# Editing a minibinder against a MaoC-like protein

A phenylalanine sits midway along an exposed strand of the target, a MaoC-like domain-containing protein from Betaproteobacteria. This strand and the helices beside it form the site for a 93-residue minibinder. Every structure and binding effect here is computed, not measured.

Target sequence: MLTDLLSAAPGTIIAQFSPLPSAPEDLVRYAQASGDSNPLHLDLEFARQAGFDNLVVHGMLNMAHLGRLLTEHFPAERIRSFSARFEGVVLVGQRVTYRASLAERTGDGFQLALEGLLLNGARVISGQAFVSAS

Starting binder: SITMRVNLSDEDVEEVKEQLMRAIAEGNAKKVLELLNELADSGDGAVDKEIDPKELTKLMNGEDIKRIEMTFERVDGKLPVTISFEFADEEDQ

Predicted complex (target, then binder):
């Protein structure tokens, strides 16, 4: 897949993966590692009083998954930009598919469209990356 | 919002880029903050905007971040690294 970027059409999905849905214990581990101990992620009653049906998964984890897509498929020296917009909420138990697709090919490299999608098609994160050809 | 532009040597830019991408791929907000502090301390270029303690706290907690953008491309006469954060409550203004 990655070896075909030079000939791929815009819109071609070049990488994607769908990790197991987060469980509450995953959020506890992430809170300890990240320092983000907001009760929205850790206290079910708090999350429900805030209007959510379950614990809210940390928004930065969505960007982390997009970052993994990039670094697993491209050397860091070729990644020239990486941006993400946090657009929606992921709850414990929800599955997200993260994907990168070719948006544009230029003389210098490739503009990638990045996104994370719930099963119902709602986008929770969008982004862009530019990866140099060399 | 927080925006930093730092003039680093080519070697420093590549090392910082690798560490930032790894920290983000690991979801390690503490390491991202540590790298940003190192940039603020070690760069000899201008930091376009001082980090507001309230915005730093939001960054450390990961809450209300709307957008993150990092650029590592050389631009003639410009700083080689730009990192910016946008928080959701600033878009509501």
């Amino acid at each position: 897949m990655l070896t075909d970027l030079l000939s791929a059409a815009p819109g071609t999905i070049i990488a994607q993966f769908s990790p197991l849905p987060s469980a509450p214990e995953d959020l506890v581990r992430y809170a300890q590692a990240s320092g983000d101990s907001n009760p929205l992620h850790l206290d079910l009653e708090f999350a429900r009083q805030a209007g959510f049906d379950n614990l809210v998964v940390h928004g930065m984890l969505n960007m982390a998954h997009l970052g993994r897509l990039l670094t697993e498929h491209f050397p860091a020296e070729r990644i020239r930009s990486f941006s993400a917009r946090f657009e929606g909420v992921v709850l414990v138990g929800q599955r997200v598919t993260y994907r990168a697709s070719l948006a544009e090919r230029t003389g210098d490299g490739f503009q990638l469209a990045l996104e994370g999608l719930l099963l119902n098609g709602a986008r929770v994160i969008s982004g862009q990356a530019f990866v140099s050809a060399s | 919002s927080i925006t930093m532009r730092v003039n680093l040597s080519d070697e420093d830019v590549e090392e910082v880029k690798e560490q930032l991408m790894r920290a983000i791929a690991e979801g390690n907000a503490k390491k991202v903050l540590e790298l940003l502090n190192e940039l603020a301390d070690s760069g000899d270029g201008a930091v376009d905007k001082e980090i507001d303690p309230k915005e730093l706290t939001k960054l450390m907690n990961g809450e209300d971040i709307k957008r993150i953008e990092m650029t590592f491309e050389r631009v003639d006469g410009k700083l080689p690294v730009t990192i910016s954060f946008e928080f959701a409550d600033e878009e509501d203004q």

The binder's strand 3 pairs with the target's strand through backbone hydrogen bonds to R80, F82, A84 and F86. Its helix 1 lies against target M60, M63, R68, T71, I79 and F82. Each mutant is made from, and compared with, the best design so far, called the template. All edits are in the binder.

## 1. E73→F

In which direction does E73→F, in the loop after strand 3, shift affinity for the target?

Prediction: Neither; affinity is likely about the same.

Glutamate only grazes target R80, and so does phenylalanine. This position seems too peripheral for either charge or ring to matter much. The template stays.

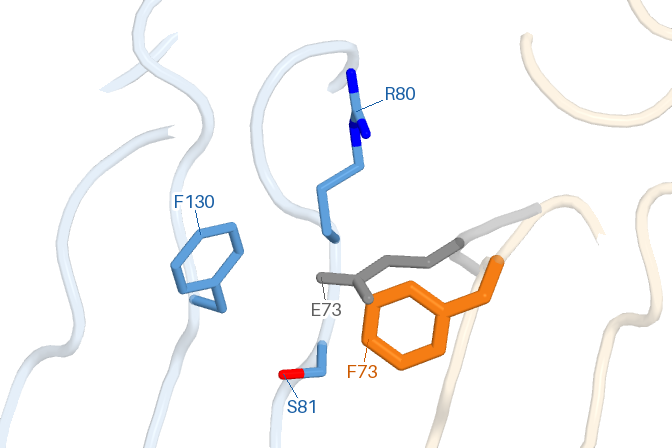
E73→F beside target R80, S81 and F130, with the old side chain gray, the new one orange and target residues blue, as in all close-ups. In every panel, a dashed line is a polar contact in that particular model; some don't hold up in repeat predictions, and the text doesn't count them.

## 2. A25→D and F72→Y

Should A25→D in helix 1 and F72→Y in strand 3 go into affinity maturation?

Prediction: No; they seem to undermine binding.

In the template, A25 rests on target R68, while F72 lies against target R80 and pairs with its backbone. The mutant cannot be placed reliably on the target. Either added polar group could be costly to bury, but their effects cannot be separated.

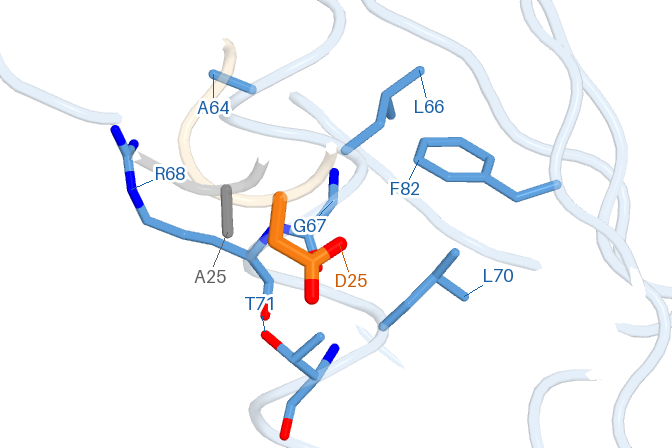
A25→D, laid onto the template's pose, near target G67, R68 and T71.

## 3. I68→R

Can I order I68→R, in strand 3, without worrying about losing binding?

Prediction: No, binding likely drops.

Isoleucine nestles against target M60 and M63, its backbone paired with target A84. With arginine, no dependable complex emerges, probably because these methionines offer nothing to offset a buried charge.

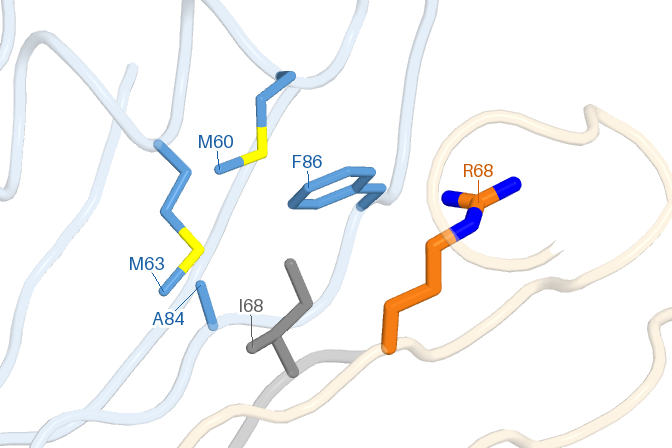
I68→R, laid onto the template's pose, near target M60, M63, A84 and F86.

## 4. R67→Y

Does R67→Y, in strand 3, cost us anything in binding?

Prediction: No, it gains binding.

Arginine puts a positive charge close to target R85. Tyrosine instead lies across target S83, A84 and R85, plausibly replacing repulsion with the packing of a flat, neutral ring. This mutant becomes the template.

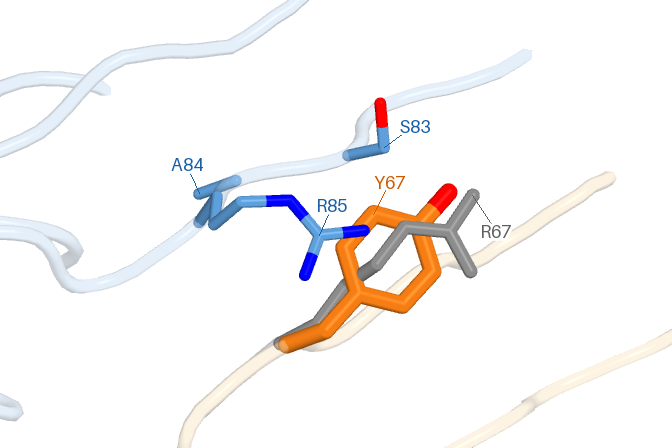
R67→Y beside target S83, A84 and R85.

## 5. E50→D and I68→F

Compared with the template, do E50→D in strand 2 and I68→F in strand 3 improve binding?

Prediction: Yes, binding improves greatly.

Position 50 makes no lasting target contact with either side chain. Phenylalanine at 68 keeps isoleucine's contacts with target M63 and the A84 backbone, and also reaches target F82. Binder I65 gains target M60, while binder M21 and M70 stop packing on F82 and binder I24 leaves M63.

Better filling of this hydrophobic patch is the likely explanation, though the mutant does not isolate it. Both edits enter the template.

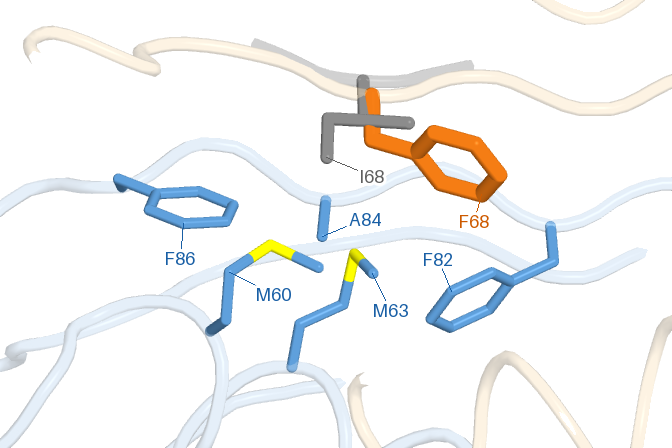
I68→F among target M60, M63, F82, A84 and F86.

## 6. K17→V and I65→L

Which way do K17→V in helix 1 and I65→L, in the loop before strand 3, move affinity?

Prediction: Downward; affinity likely drops.

Lysine lies along target A76 and E77 and hydrogen-bonds to the backbone of E77 and I79. Short, nonpolar valine hardly reaches them. Leucine at 65 keeps isoleucine's contacts with target M60 and F86, so suspicion falls mainly on position 17, without proof. The template stays.

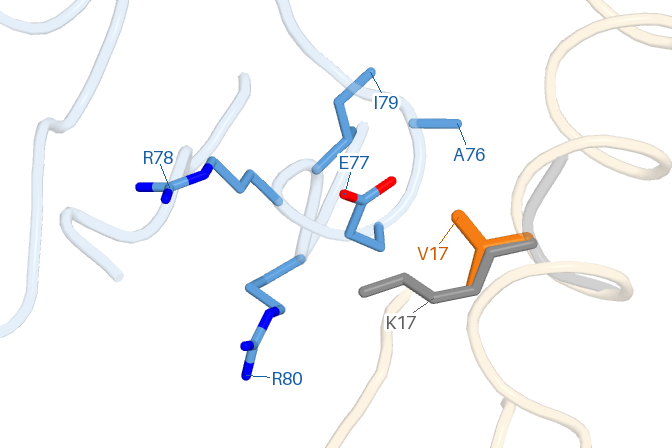
K17→V near target A76, E77, I79 and R80.

## 7. E14→H and M70→D

Do E14→H in helix 1 and M70→D in strand 3 belong in affinity maturation?

Prediction: No; they seem to undermine binding severely.

Histidine removes a negative charge near target E77 but finds no stable contact. Aspartate loses methionine's backbone pairing with target F82, and the binder shifts on the target. Aspartate favors strands poorly and may disturb the pairing, although either edit could contribute.

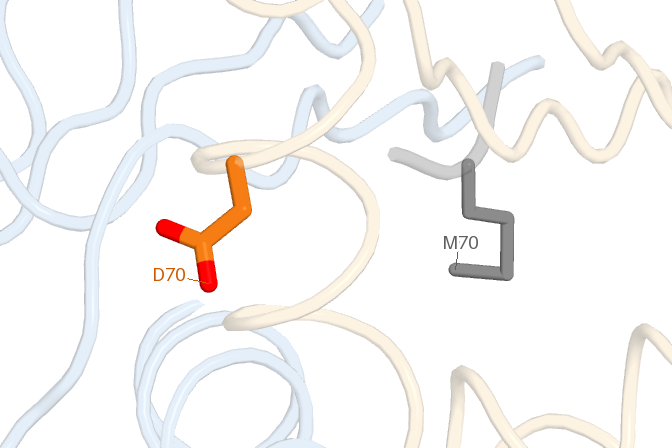
M70→D, with the old binder laid onto the new pose and no target residue close enough to draw.

## 8. E26→K, A29→G and F68→Y

Can I safely order E26→K in helix 1, A29→G in helix 2 and F68→Y in strand 3 together?

Prediction: No, binding likely drops sharply.

In the template, E26 skims target Y30 and A64, A29 skims target M60, and F68 sits against target M63 and F82. The mutant has no trustworthy placement. Tyrosine's hydroxyl may suit that nonpolar patch poorly, and glycine may loosen the helix; no edit can be singled out.

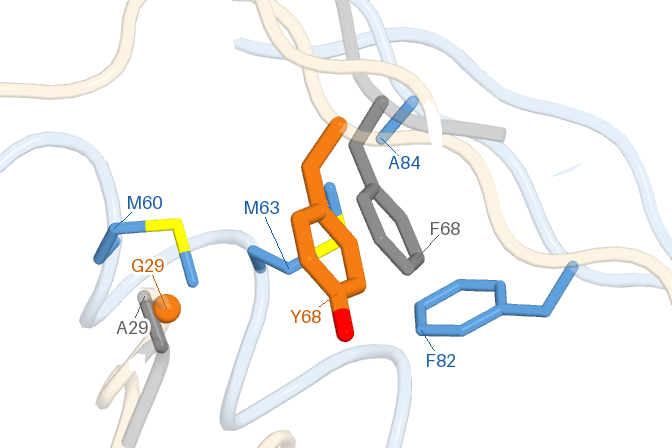
F68→Y and A29→G near target M60, M63, F82 and A84.

## 9. K17→R

Is there a binding cost to K17→R in helix 1?

Prediction: Yes, some binding is lost.

Arginine preserves the charge, the packing on target A76 and E77, and the hydrogen bond to the E77 backbone. It loses the bond to target I79, suggesting that lysine's compact tip fits these backbone oxygens better. Lysine stays.

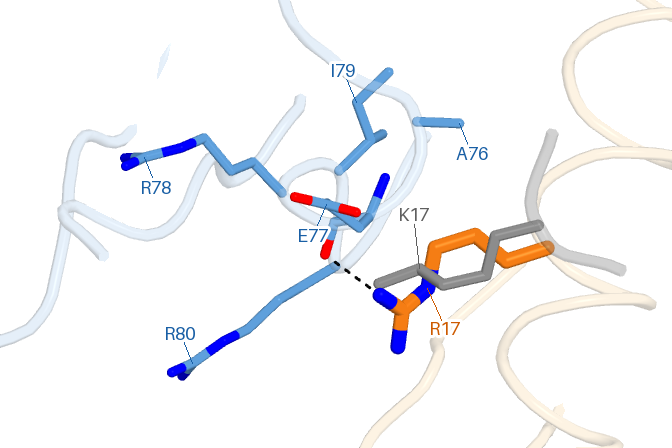
K17→R beside target A76, E77, I79 and R80.

## 10. Y67→D and F72→M

Does the mutant with Y67→D and F72→M, both in strand 3, bind better than the template?

Prediction: No, binding declines.

Aspartate forms a salt bridge with target R85 but gives up tyrosine's packing across target S83 to R85. Methionine keeps the backbone pairing with target R80 but loses phenylalanine's packing there. An exposed salt bridge apparently cannot repay the combined loss of the rings.

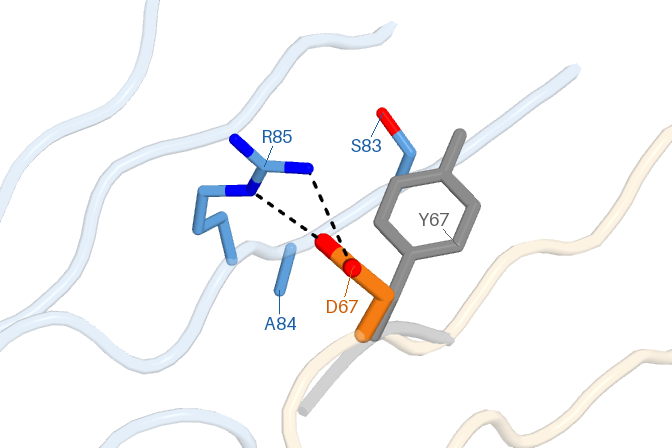
Y67→D beside target S83, A84 and R85.

## 11. F68→D and M70→A

In which direction do F68→D and M70→A, both in strand 3, shift affinity?

Prediction: Downward; affinity likely falls steeply.

The template's F68 and M70 pair with the backbone of target A84 and F82, respectively. No convincing complex forms with the mutant. Aspartate would bring a charge to the hydrophobic patch at target M63 and F82, and alanine removes further bulk, so both may do harm.

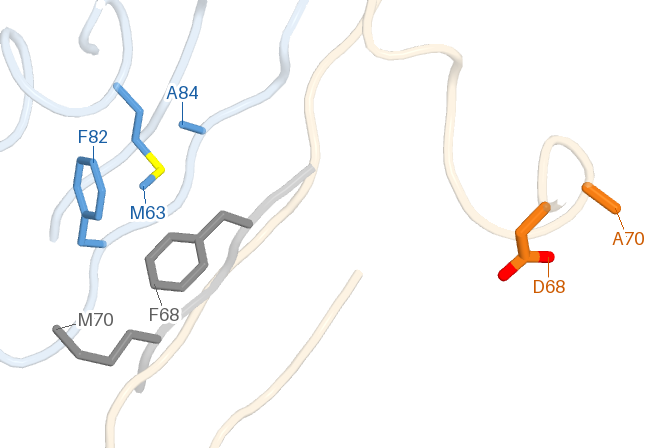
F68→D and M70→A, laid onto the template's pose, near target M63, F82 and A84.

## 12. F68→L

Should F68→L, in strand 3, go into affinity maturation?

Prediction: No; it seems to weaken binding greatly.

Leucine keeps target M63 and the A84 backbone pairing, but touches target M60 in place of F82. Binder M21 picks up F82, binder K17 and M21 leave target A76, and binder I65 leaves M60. This lone edit shows that hydrophobicity is not enough in the predictions: the patch appears to favor phenylalanine's size and flat shape.

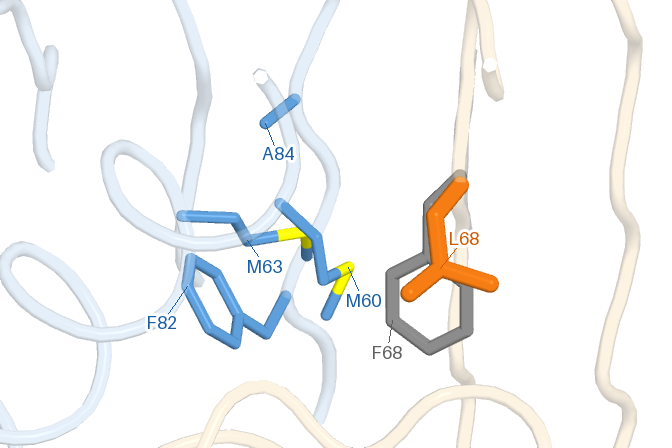
F68→L among target M60, M63, F82 and A84.

## 13. M21→I, I65→V and F68→Y

Can I order M21→I in helix 1, I65→V in the loop and F68→Y in strand 3 without risking binding?

Prediction: No, binding likely drops a long way.

In the template, M21 reaches target T71, A76 and I79, I65 covers target M60 and F86, and F68 meets target M63 and F82. The mutant's position is too uncertain to read contacts from. It shares tyrosine with mutant 8, which casts suspicion on the hydroxyl, but the reduced reach at 21 and 65 could also matter.

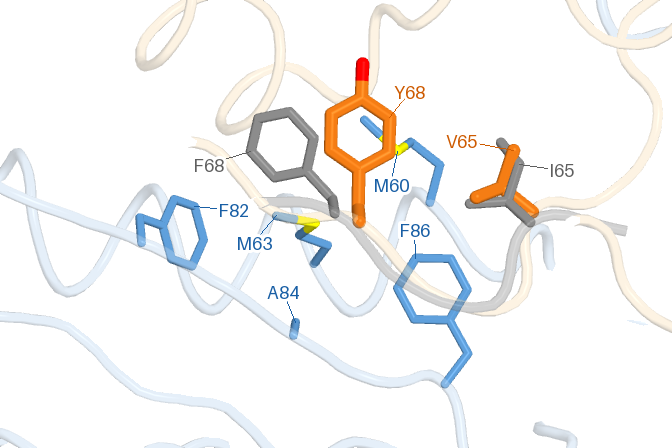
F68→Y and I65→V near target M60, M63, F82 and F86.

## 14. E26→R

Does E26→R, in helix 1, cost us any binding?

Prediction: No cost; binding roughly holds.

Both side chains only brush target Y30 and A64. Charge seems unimportant here, which also makes E26→K a less likely culprit in mutant 8. The template keeps glutamate.

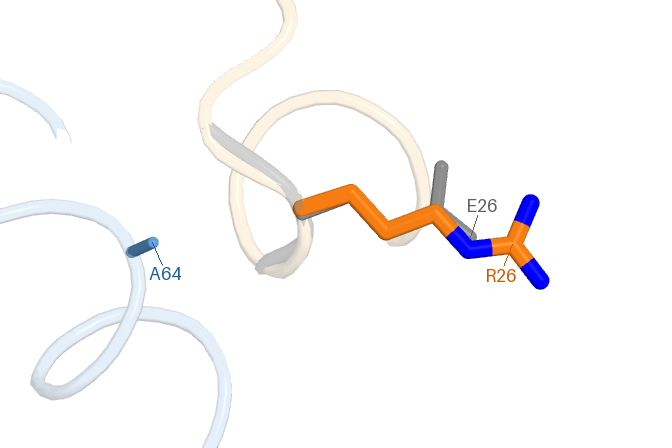
E26→R near target A64.

## 15. I24→F, G62→R and E69→N

Do I24→F in helix 1, G62→R in a loop and E69→N in strand 3 improve on the template's binding?

Prediction: No, binding declines.

Isoleucine contacts target F82, whereas phenylalanine merely skims target A64 and may be too bulky to fit. Position 62 loses its faint touch on target D36, and 69 stays against target S83. Binder N61 gains contacts with target S34 and D36, but binder E63 nears the like-charged D36, and binder G27 loses its hydrogen bond to target Y30. The cause cannot be pinned on one edit.

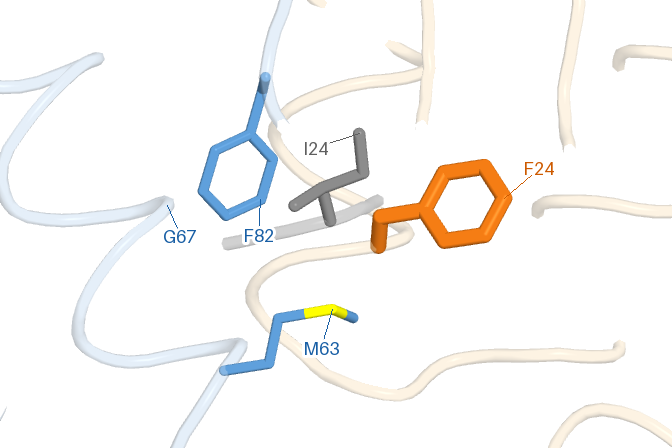
I24→F near target M63, G67 and F82.

## 16. K17→E

Which way does K17→E, in helix 1, shift affinity?

Prediction: Downward; affinity likely drops.

Glutamate still touches target E77 and gains a salt bridge with target R80, but cannot donate lysine's hydrogen bonds to the target backbone. It also leaves target A76, and binder R74 ends up near the like-charged R80. Valine, arginine and glutamate all lose the bond to target I79, a plausible common cause. Lysine stays.

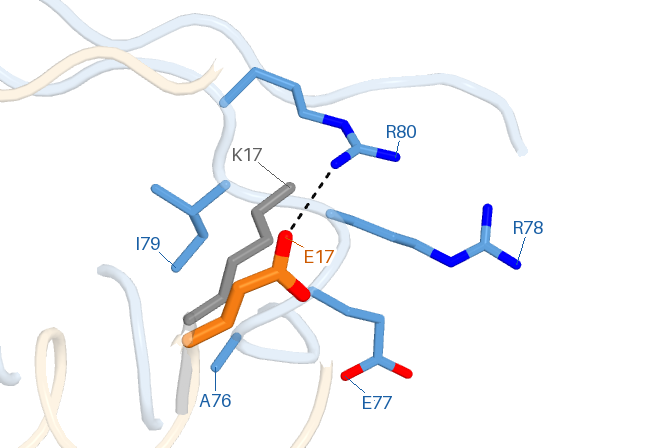
K17→E beside target A76, E77, I79 and R80.

## 17. E69→S

Does E69→S, in strand 3, merit a place in affinity maturation?

Prediction: Yes; it seems to boost binding.

Glutamate and serine both rest against target S83, so the contacts do not explain the gain. A small, neutral side chain may simply sit more easily there. This mutant becomes the template.

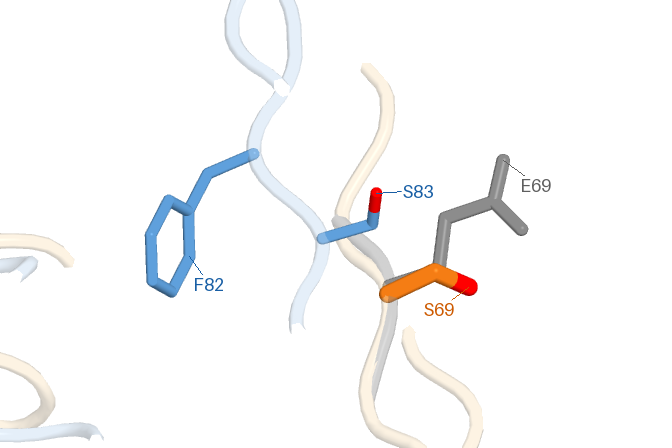
E69→S beside target F82 and S83.

## 18. G43→T, T71→E and A88→P

Can I order the loop edits G43→T and A88→P, with T71→E in strand 3, without worrying about losing binding?

Prediction: Yes, binding should improve.

Positions 43 and 88 have no persistent target contact before or after. At 71, threonine only grazes target R80 and S81, while the longer glutamate settles against S81. Binder A25 also gains target G67, and binder D64 hydrogen-bonds to the backbone of target G59. Closer packing or stiffer loops could explain the gain, so no edit takes sole credit. All three enter the template.

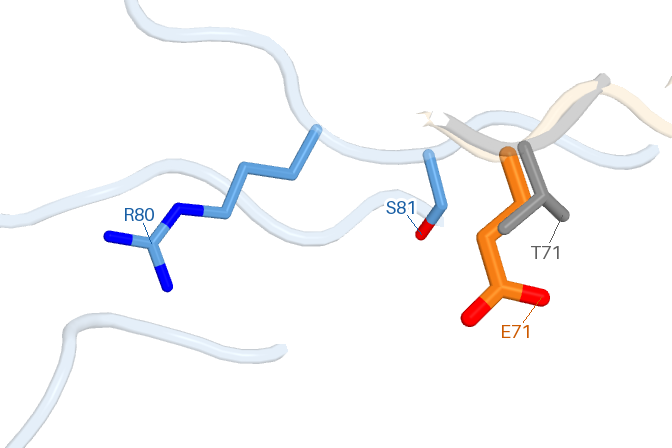
T71→E beside target R80 and S81.

## 19. A25→T

Do we lose any binding with A25→T in helix 1?

Prediction: No; binding holds about level.

Threonine keeps alanine's contacts with target G67 and R68 and adds a hydrogen bond from its backbone to R68, with no evident benefit. There seems to be room for a small, neutral side chain. The template keeps alanine.

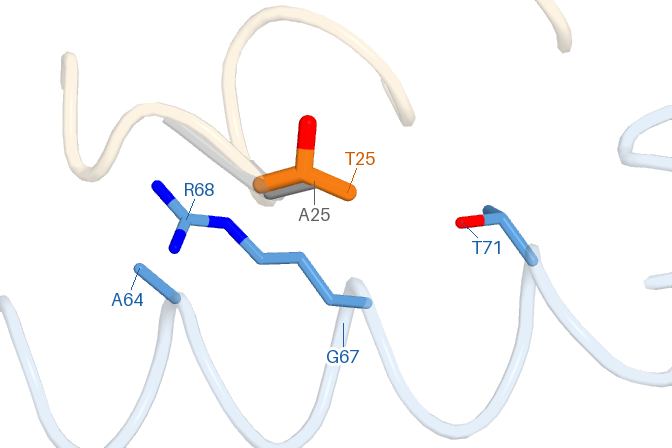
A25→T near target A64, G67, R68 and T71.

## What this target wants from a binder

The best design is mutant 18, carrying G43→T, E50→D, R67→Y, I68→F, E69→S, T71→E and A88→P. It is predicted to bind far better than the starting binder, with a confidently modelled interface.

Final binder: SITMRVNLSDEDVEEVKEQLMRAIAEGNAKKVLELLNELADSTDGAVDKDIDPKELTKLMNGEDIKYFSMEFERVDGKLPVTISFEFPDEEDQ

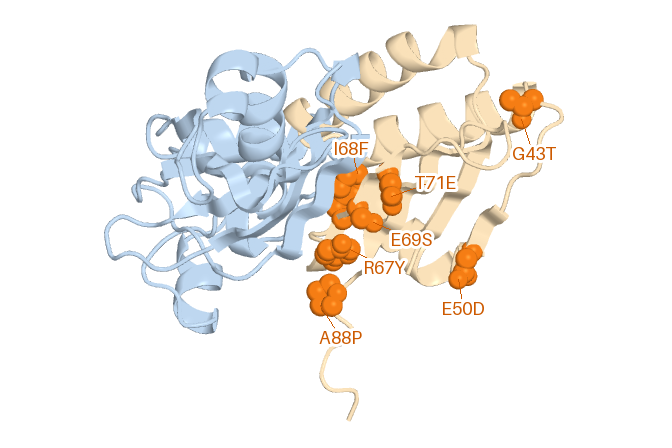
The whole final complex, with the target pale blue, the binder pale orange and side chains that differ from the start as orange spheres.

The predictions favor a strand whose backbone, at binder positions 66, 68, 70 and 72, pairs with target F86, A84, F82 and R80. The clearest side-chain preference is phenylalanine at binder 68, against target M63 and F82. Nonpolar binder M21, I24 and I65 extend that hydrophobic contact, although their roles are not tested singly.

The predictions also favor lysine at binder 17 for the backbone of target E77 and I79, tyrosine at 67 across target S83 to R85, and serine at 69. Support for binder M70, E71 and F72 comes only from combined edits. Binder 25 accepts alanine or threonine, while 26 and 73 tolerate the very different side chains tried.

They disfavor charge or leucine at binder 68, and probably tyrosine there and aspartate at 70. They also disfavor a positive charge facing target R85, and salt bridges gained at the expense of close packing or hydrogen bonds to the target's backbone.